Mutations in a nanobody designed against ribosomal protein uL23

The target was large ribosomal subunit protein uL23 from Caldanaerobacter subterraneus subsp. tengcongensis.

Target sequence: MEARDIIIRPVITEKSMNLMGDRKYTFIVDKRANKIEIKKAVEEIFGVKVEKVYTMNYKGKPKRMGKYEGRTESYKKAIVKLAPDSKGIEFFEGLQ

Starting nanobody, numbered sequentially along the chain: QVQLQESGGGLVQPGGSLRLSCAASGRTEGLAAAGWFRQAPGKGREFVASILLVNGSADYTDSVKGRFTISRDNAKNTMYLQMNNLKPEDTATYYCARSPYFSLRGRSRDDFHWGQGTQVTVSS

Computed backbone of the complex, before any changes:
């Protein structure tokens, strides 16, 4: 699985942007990816040094589908903490 | 919002070359990848090539590998598609796209931003 298939998209919210002060960046990732694969993918894409990866699995949210209740698709979120001597991820820093 | 404008299309003989450009303006933050799709008459819009804006890493559909080269100039907010050794099968409307996704294949296209398209015709 290539890095661009592991790291699906950035998560850009007030909460995730607040974490950047602690060198933490948030992504939606492939549900099958483990922390080692996520670390390698982030390092490859952004040229950064990853200290730690946190993962969270989310059940989809309730959603009305015509006459029926359903759920949005479940997803995996990763928070990636960079090593203190790593450069930041400029992609996120330009969002301010 | 981001706006995308393609240019560089035209009529060319088989074996010829064209270079497409896609200039982006407006808000491009959060758009991780850019790329090209094409649509021939009566067919769906097909992936051609993509590039990761952060590192320049490219991905190509098999039928264009070795003939097409995607590149970008981040300072000009522009990406390019150099098309060499063109074949009649490459005839299509070419659309540039920008996406929050890092891969343009296998993702919902609902979140893509599209240009208006430029025609490429390869004919004798």
């Amino acid at each position: 699985m290539e890095a661009r298939d592991i790291i699906i998209r950035p998560v850009i919210t007030e909460k995730s942007m607040n974490l950047m002060g602690d060198r933490k960046y948030t992504f939606i990732v492939d549900k099958r990816a483990n922390k080692i694969e996520i670390k390698k993918a982030v390092e490859e894409i952004f040229g950064v040094k990853v200290e730690k990866v946190y993962t969270m699995n989310y059940k989809g949210k309730p959603k009305r589908m015509g006459k029926y209740e359903g759920r949005t698709e479940s997803y995996k979120k990763a928070i990636v903490k960079l090593a203190p001597d790593s450069k930041g991820i400029e992609f996120f820093e330009g969002l301010q | 919002q981001v706006q995308l404008q393609e240019s560089g299309g035209g009529l060319v003989q088989p074996g010829g070359s064209l270079r497409l450009s896609c200039a982006a303006s407006g808000r491009t933050e959060g758009l991780a990848a850019a790329g090209w799709f094409r649509q021939a008459p009566g067919k769906g819009r097909e992936f051609v090539a993509s590039i990761l804006l952060v590192n320049g890493s490219a991905d190509y559909t098999d039928s264009v590998k070795g003939r097409f080269t995607i590149s970008r100039d981040n300072a000009k907010n522009t990406m390019y598609l150099q098309m060499n050794n063109l074949k009649p099968e490459d005839t299509a409307t070419y659309y540039c796209a920008r996406s929050p996704y890092f891969s343009l294949r296998g993702r919902s296209r609902d979140d893509f931003h599209w240009g208006q398209g430029t025609q490429v015709t390869v004919s004798s």

All structures and effects on binding described here were computed by structure prediction, and none was measured.

1. R107L ranked lower than the starting design, which remained the baseline. In the binder's CDR3, Arg107 had rested against target Ile8, whereas leucine made no lasting contact with the target. Although leucine is the more hydrophobic residue, it probably lacked the reach of arginine's long, flexible side chain.

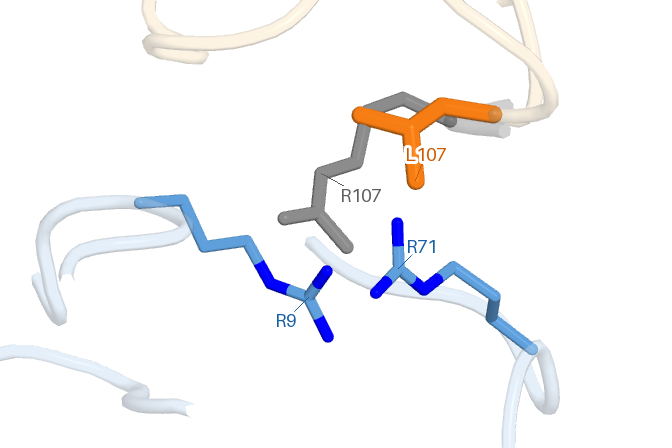
R107L near target Arg9 and Arg71, with the old binder superposed on the new pose, the old side chain in gray, the new one in orange and target residues in blue. Throughout, dashed lines are the polar contacts of just the one model drawn; the discussion ignores those that don't recur across predictions.

2. With F102W, predicted affinity decreased sharply, and the mutation was dropped. Phe102 in CDR3 had nestled among target Arg4, Ile7, Ile8, Arg9, Pro10, Phe27, Ile45 and Phe46, while its backbone hydrogen-bonded to that of Ile8. The tryptophan variant could not be placed reliably on the target, suggesting that this largely hydrophobic pocket had no room for a double ring.

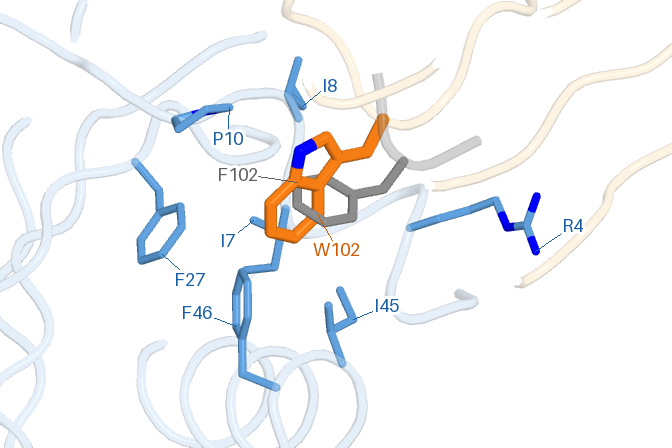
F102W with target Arg4, Ile7, Ile8, Pro10, Phe27, Ile45 and Phe46.

3. Y101E ranked higher and became the baseline. Like the tyrosine it replaced, this CDR3 glutamate lay against target Ile8 and Arg9, but it also formed a salt bridge with Arg9. Binder Ser103 and Arg107 gained hydrogen bonds to the backbone of target Arg4, while Phe102 lost touch with target Ile45. Adding a complementary charge without giving up the packing at position 101 was the likely benefit.

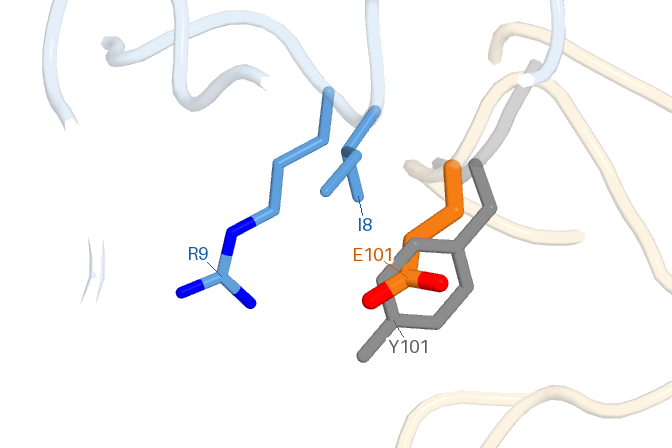
Y101E beside target Ile8 and Arg9.

4. S50R+F102N was expected to be a much weaker binder than the baseline and was set aside. Ser50 in CDR2 had only grazed target Arg4, whereas Phe102 had occupied the pocket, and the double mutant had no dependable binding pose. A small polar asparagine would suit that hydrophobic site poorly, and an arginine near Arg4 might be repelled, but the two effects could not be separated.

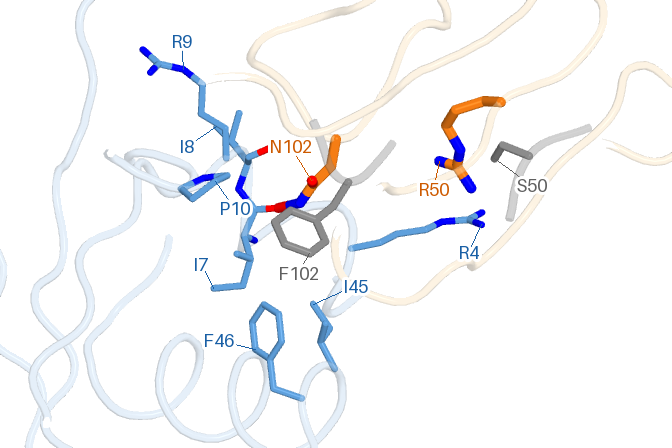
S50R+F102N with target Arg4, Ile7, Ile8, Arg9, Pro10, Ile45 and Phe46.

5. For F102I, predicted affinity was far lower, and the baseline stood. The binder's phenylalanine had contacted target Ile7, Ile8, Arg9, Pro10 and Phe46, but with isoleucine the arrangement of the complex became uncertain. Hydrophobicity alone was apparently insufficient, perhaps because a short, branched side chain could not fill the space taken by a flat ring.

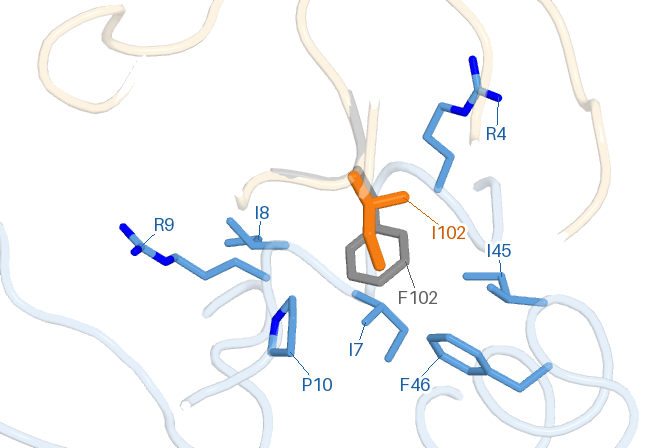
F102I among target Arg4, Ile7, Ile8, Arg9, Pro10, Ile45 and Phe46.

6. A32I left predicted affinity essentially unchanged and was not adopted. Ala32 in CDR1 had touched target Phe91, and isoleucine extended to Pro10 as well, while binder Phe102 regained its contact with target Ile45. The larger side chain was accommodated, but the additional nonpolar contact brought no evident advantage.

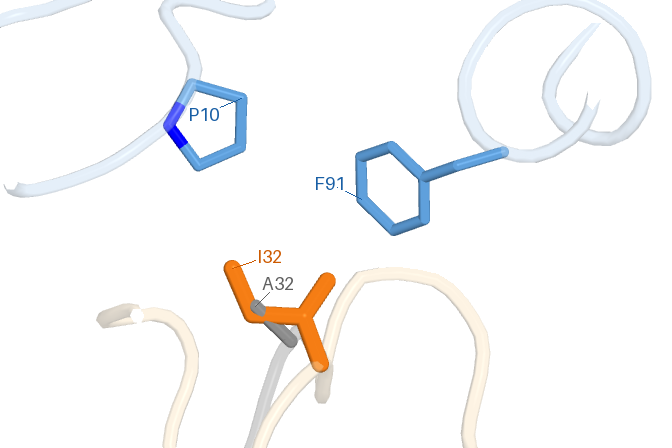
A32I next to target Pro10 and Phe91.

7. F102H ranked far below the baseline and was discarded. Histidine kept the backbone pairing with target Ile8, lay against Arg4, Ile8 and Arg9, and hydrogen-bonded to the backbone of Ile7 and Ile8. However, it lost phenylalanine's packing with Ile7, Pro10 and Phe46. Among other shifts, binder Arg107 gained a salt bridge to target Asp5, and Ala32 left target Phe91. The new polar interactions seemed a poor substitute for filling the hydrophobic pocket.

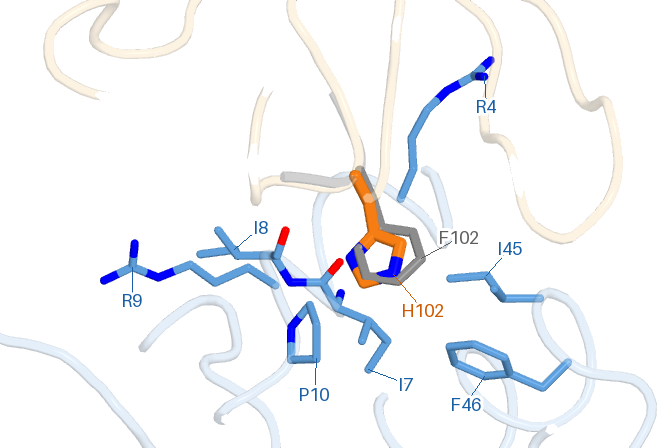
F102H with target Arg4, Ile7, Ile8, Arg9, Pro10, Ile45 and Phe46.

8. A32F ranked about level with the baseline, which was retained. Like isoleucine, the ring reached target Pro10 in addition to Phe91. Binder Leu52 gained contact with target Ile45 and Asp59 formed a salt bridge with target Arg4, but binder Asn55 and Ser103 lost their hydrogen bonds to the target backbone. These changes may have offset one another.

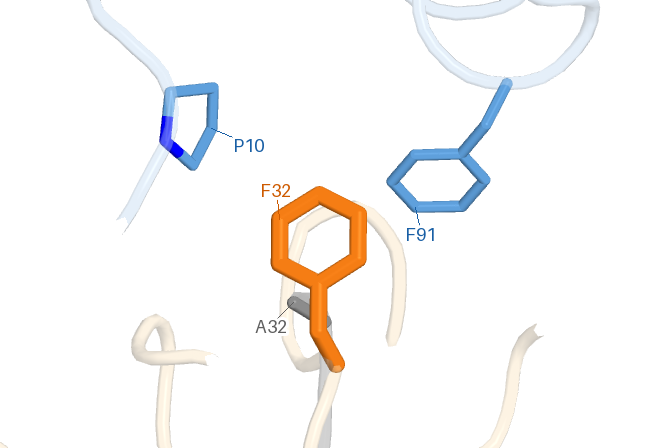
A32F next to target Pro10 and Phe91.

9. Predicted affinity decreased with S57I, so the serine was kept. This CDR2 residue had hydrogen-bonded to target Arg4 through both its side chain and its backbone, whereas isoleucine merely brushed Arg4. A small hydroxyl-bearing residue probably suited this charged neighbor better than a bulkier, nonpolar one.

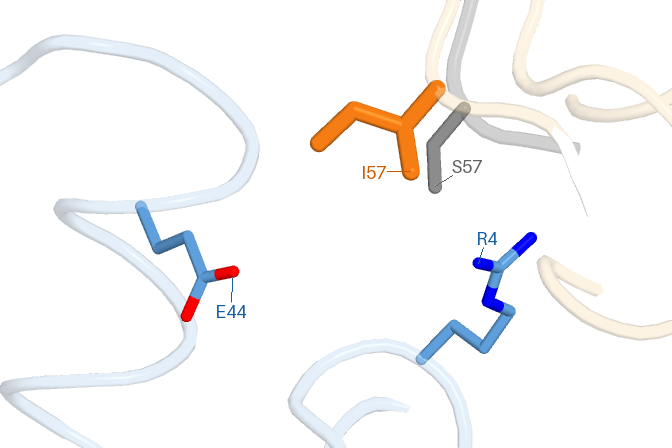
S57I near target Arg4 and Glu44.

10. G30M made no appreciable difference to the ranking and was not carried forward. Gly30 in CDR1 had been only marginally in contact with target Ile12, Phe91 and Leu95, and methionine settled against Ile12 and Leu95. At the same time, binder Glu29 lost target Leu95 and Ala32 lost target Phe91, so the loop appeared to trade one set of contacts for another.

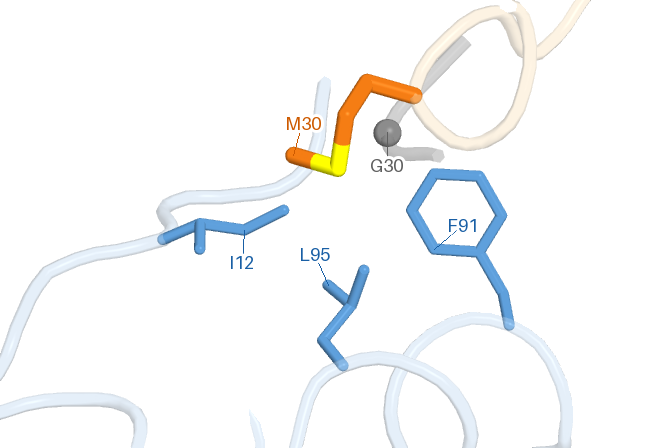
G30M with target Ile12, Phe91 and Leu95.

11. For A32T, predicted affinity was about the same, and the baseline again stayed in place. Threonine added target Pro10 to alanine's contact with Phe91, as isoleucine and phenylalanine had done. Since side chains of such different size and polarity fared alike, binder position 32 seemed to be a permissive one.

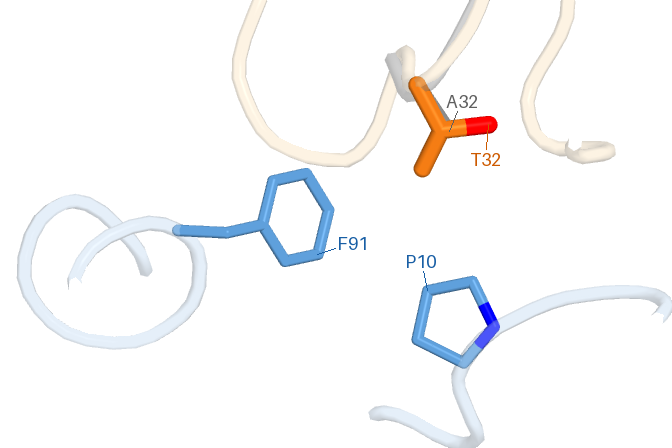
A32T next to target Pro10 and Phe91.

12. A58T+F102L was expected to bind more weakly than the baseline and was rejected. In CDR2, Thr58 preserved alanine's backbone hydrogen bond to target Arg4. Leu102 kept the backbone pairing with target Ile8 but packed only against Ile7 and Ile45, giving up Arg9, Pro10 and Phe46. The salt bridge from binder Glu101 also disappeared, as did the hydrogen bonds from Ser103 and Arg107 to the Arg4 backbone. Poorer filling of the pocket was a plausible cause, although neither mutation was tested alone.

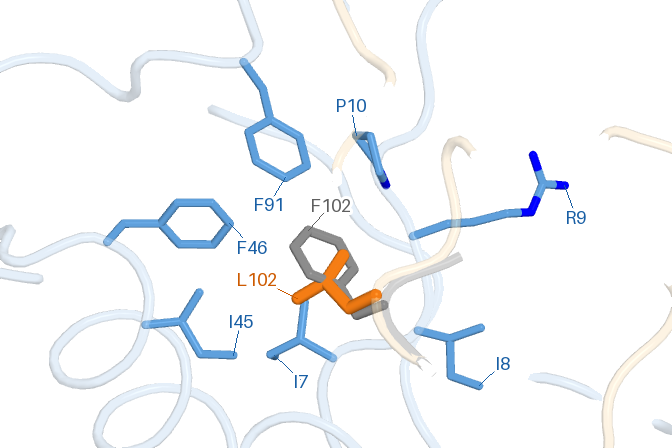
F102L with target Ile7, Ile8, Arg9, Pro10, Ile45, Phe46 and Phe91.

13. E101W brought a large decrease in predicted affinity, and glutamate was retained. Tryptophan still lay against target Ile8 and Arg9 but could not form the salt bridge. Binder Ser103 and Arg107 lost their hydrogen bonds to the backbone of target Arg4, although Asp59 gained contact with that residue. Together with step 3, this suggested that negative charge was worth more at position 101 than aromatic surface.

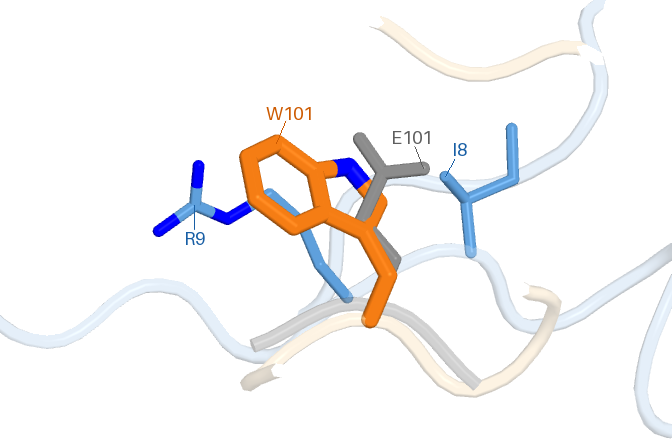
E101W beside target Ile8 and Arg9.

14. N55I+S57R ranked much lower, leaving the baseline as it was. In CDR2, Ile55 replaced a hydrogen bond to the backbone of target Ile45 with nonpolar contact, and Arg57 bonded to the backbone of target Glu44 instead of to Arg4. Binder Asp59 gained a salt bridge with Arg4, but Ala58 and Ser103 lost their hydrogen bonds to it, and Glu101 lost its salt bridge with target Arg9. Binder Arg105 also came close to the like-charged Arg4. The disruption thus extended into CDR3, and could not be assigned to either mutation individually.

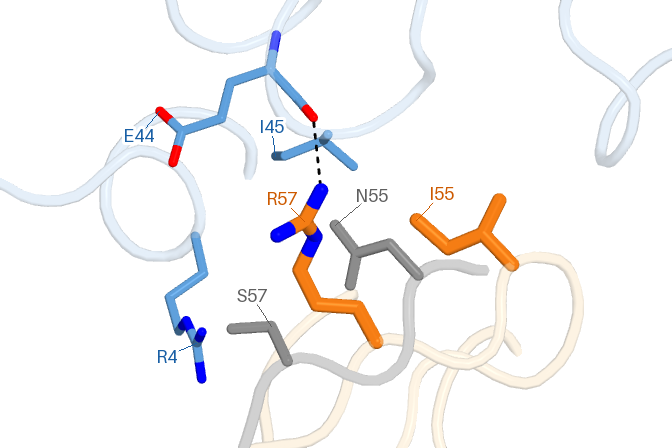
N55I+S57R with target Arg4, Glu44 and Ile45.

15. With G30Q+S103A, predicted affinity increased, and this design became the baseline. Gln30 lay against target Ile12 and Leu95, which glycine had scarcely reached. In CDR3, Ala103 stayed against target Arg4 without serine's hydrogen bond, and Arg107 gained a salt bridge with target Asp5. Binder Glu29 and Ala32 lost their contacts with target Leu95 and Phe91, and Ala58 lost its hydrogen bond to Arg4. Neither mutation could be credited alone, and methionine had made similar contacts at position 30 without benefit.

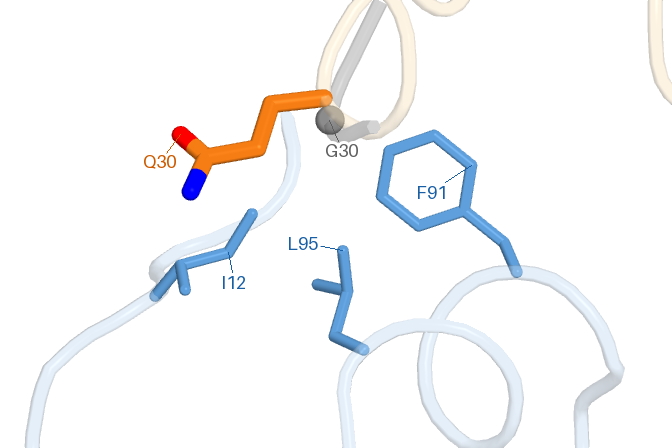
G30Q with target Ile12, Phe91 and Leu95.

16. F102Y ranked lower than the new baseline and was not kept. Tyrosine reproduced phenylalanine's contacts with target Arg4, Ile7, Ile8, Arg9, Pro10, Phe27 and Phe46, including the backbone hydrogen bond, and binder Arg107 gained contact with Ile8. The contacts therefore did not explain the decrease. One possibility was the cost of placing a hydroxyl group in a snug, nonpolar pocket.

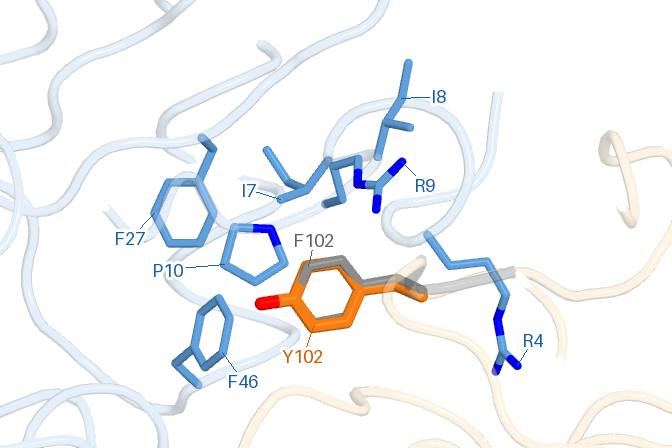
F102Y among target Arg4, Ile7, Ile8, Arg9, Pro10, Phe27 and Phe46.

17. L31N had little effect on predicted affinity and was not adopted. Both leucine and asparagine at this CDR1 position only skimmed target Phe91, consistent with a peripheral role. Binder Arg107 exchanged its salt bridge with target Asp5 for contact with Ile8, suggesting that this salt bridge was not essential.

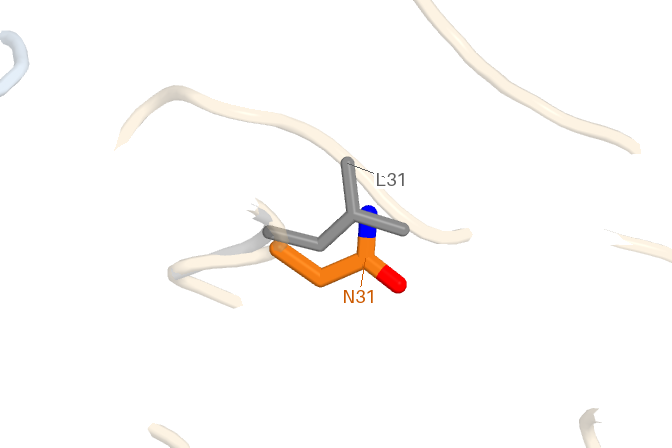
L31N, with no target residue close enough to be drawn.

18. Q30N+A58G ranked about the same as the baseline, which was retained. The shorter Asn30 made only glancing contact with target Ile12, Phe91 and Leu95, and Gly58, like alanine, hardly met target Arg4. Unless the mutations compensated for each other, glutamine's closer packing contributed little by itself.

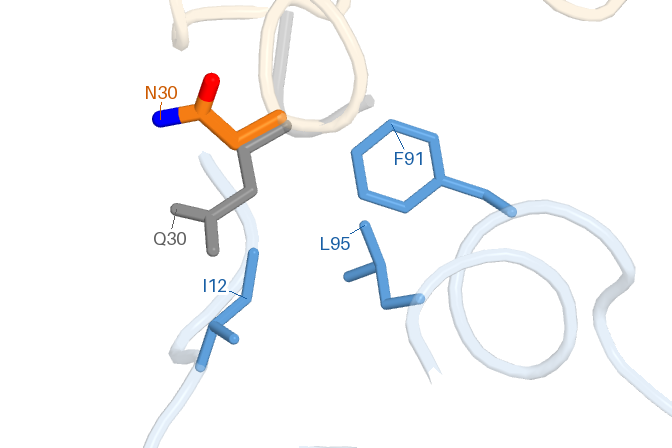
Q30N with target Ile12, Phe91 and Leu95.

The best design was that of step 15, carrying G30Q+Y101E+S103A. It ranked far higher than the starting nanobody, and its interface was predicted with confidence.

Final sequence: QVQLQESGGGLVQPGGSLRLSCAASGRTEQLAAAGWFRQAPGKGREFVASILLVNGSADYTDSVKGRFTISRDNAKNTMYLQMNNLKPEDTATYYCARSPEFALRGRSRDDFHWGQGTQVTVSS

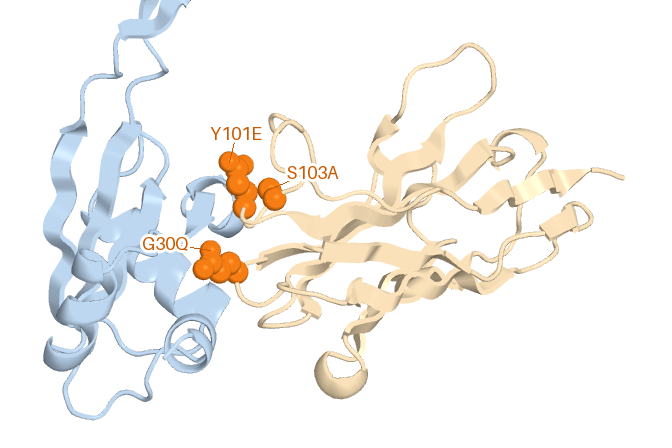
The final complex, with the target in pale blue, the binder in pale orange and side chains that differ from the start as orange spheres.

Overall, the predictions favored an interface centered on CDR3. Binder position 102 called for phenylalanine, seated among target Ile7, Ile8, Pro10, Phe27 and Phe46 and paired with the Ile8 backbone. Every design with a larger, more polar or aliphatic residue there ranked lower. At position 101, glutamate was preferred to aromatic residues, probably for its salt bridge with target Arg9, which also paired with binder Asp111 in the final model. At position 107, arginine, able to reach the Arg4 backbone and Asp5 of the target, was preferred to leucine.

In CDR2, the predictions favored keeping small hydrogen-bonding residues, with Ser57 facing target Arg4 and, less certainly, Asn55 facing the Ile45 backbone. Alanine at 103 and glutamine at 30 were supported only as a pair, and extra CDR1 packing against target Pro10, Ile12, Phe91 or Leu95 gave no predicted gain on its own. The changes to avoid were replacing Phe102, removing the negative charge at 101, and exchanging the binder's polar residues around target Arg4 for bulky hydrophobic ones.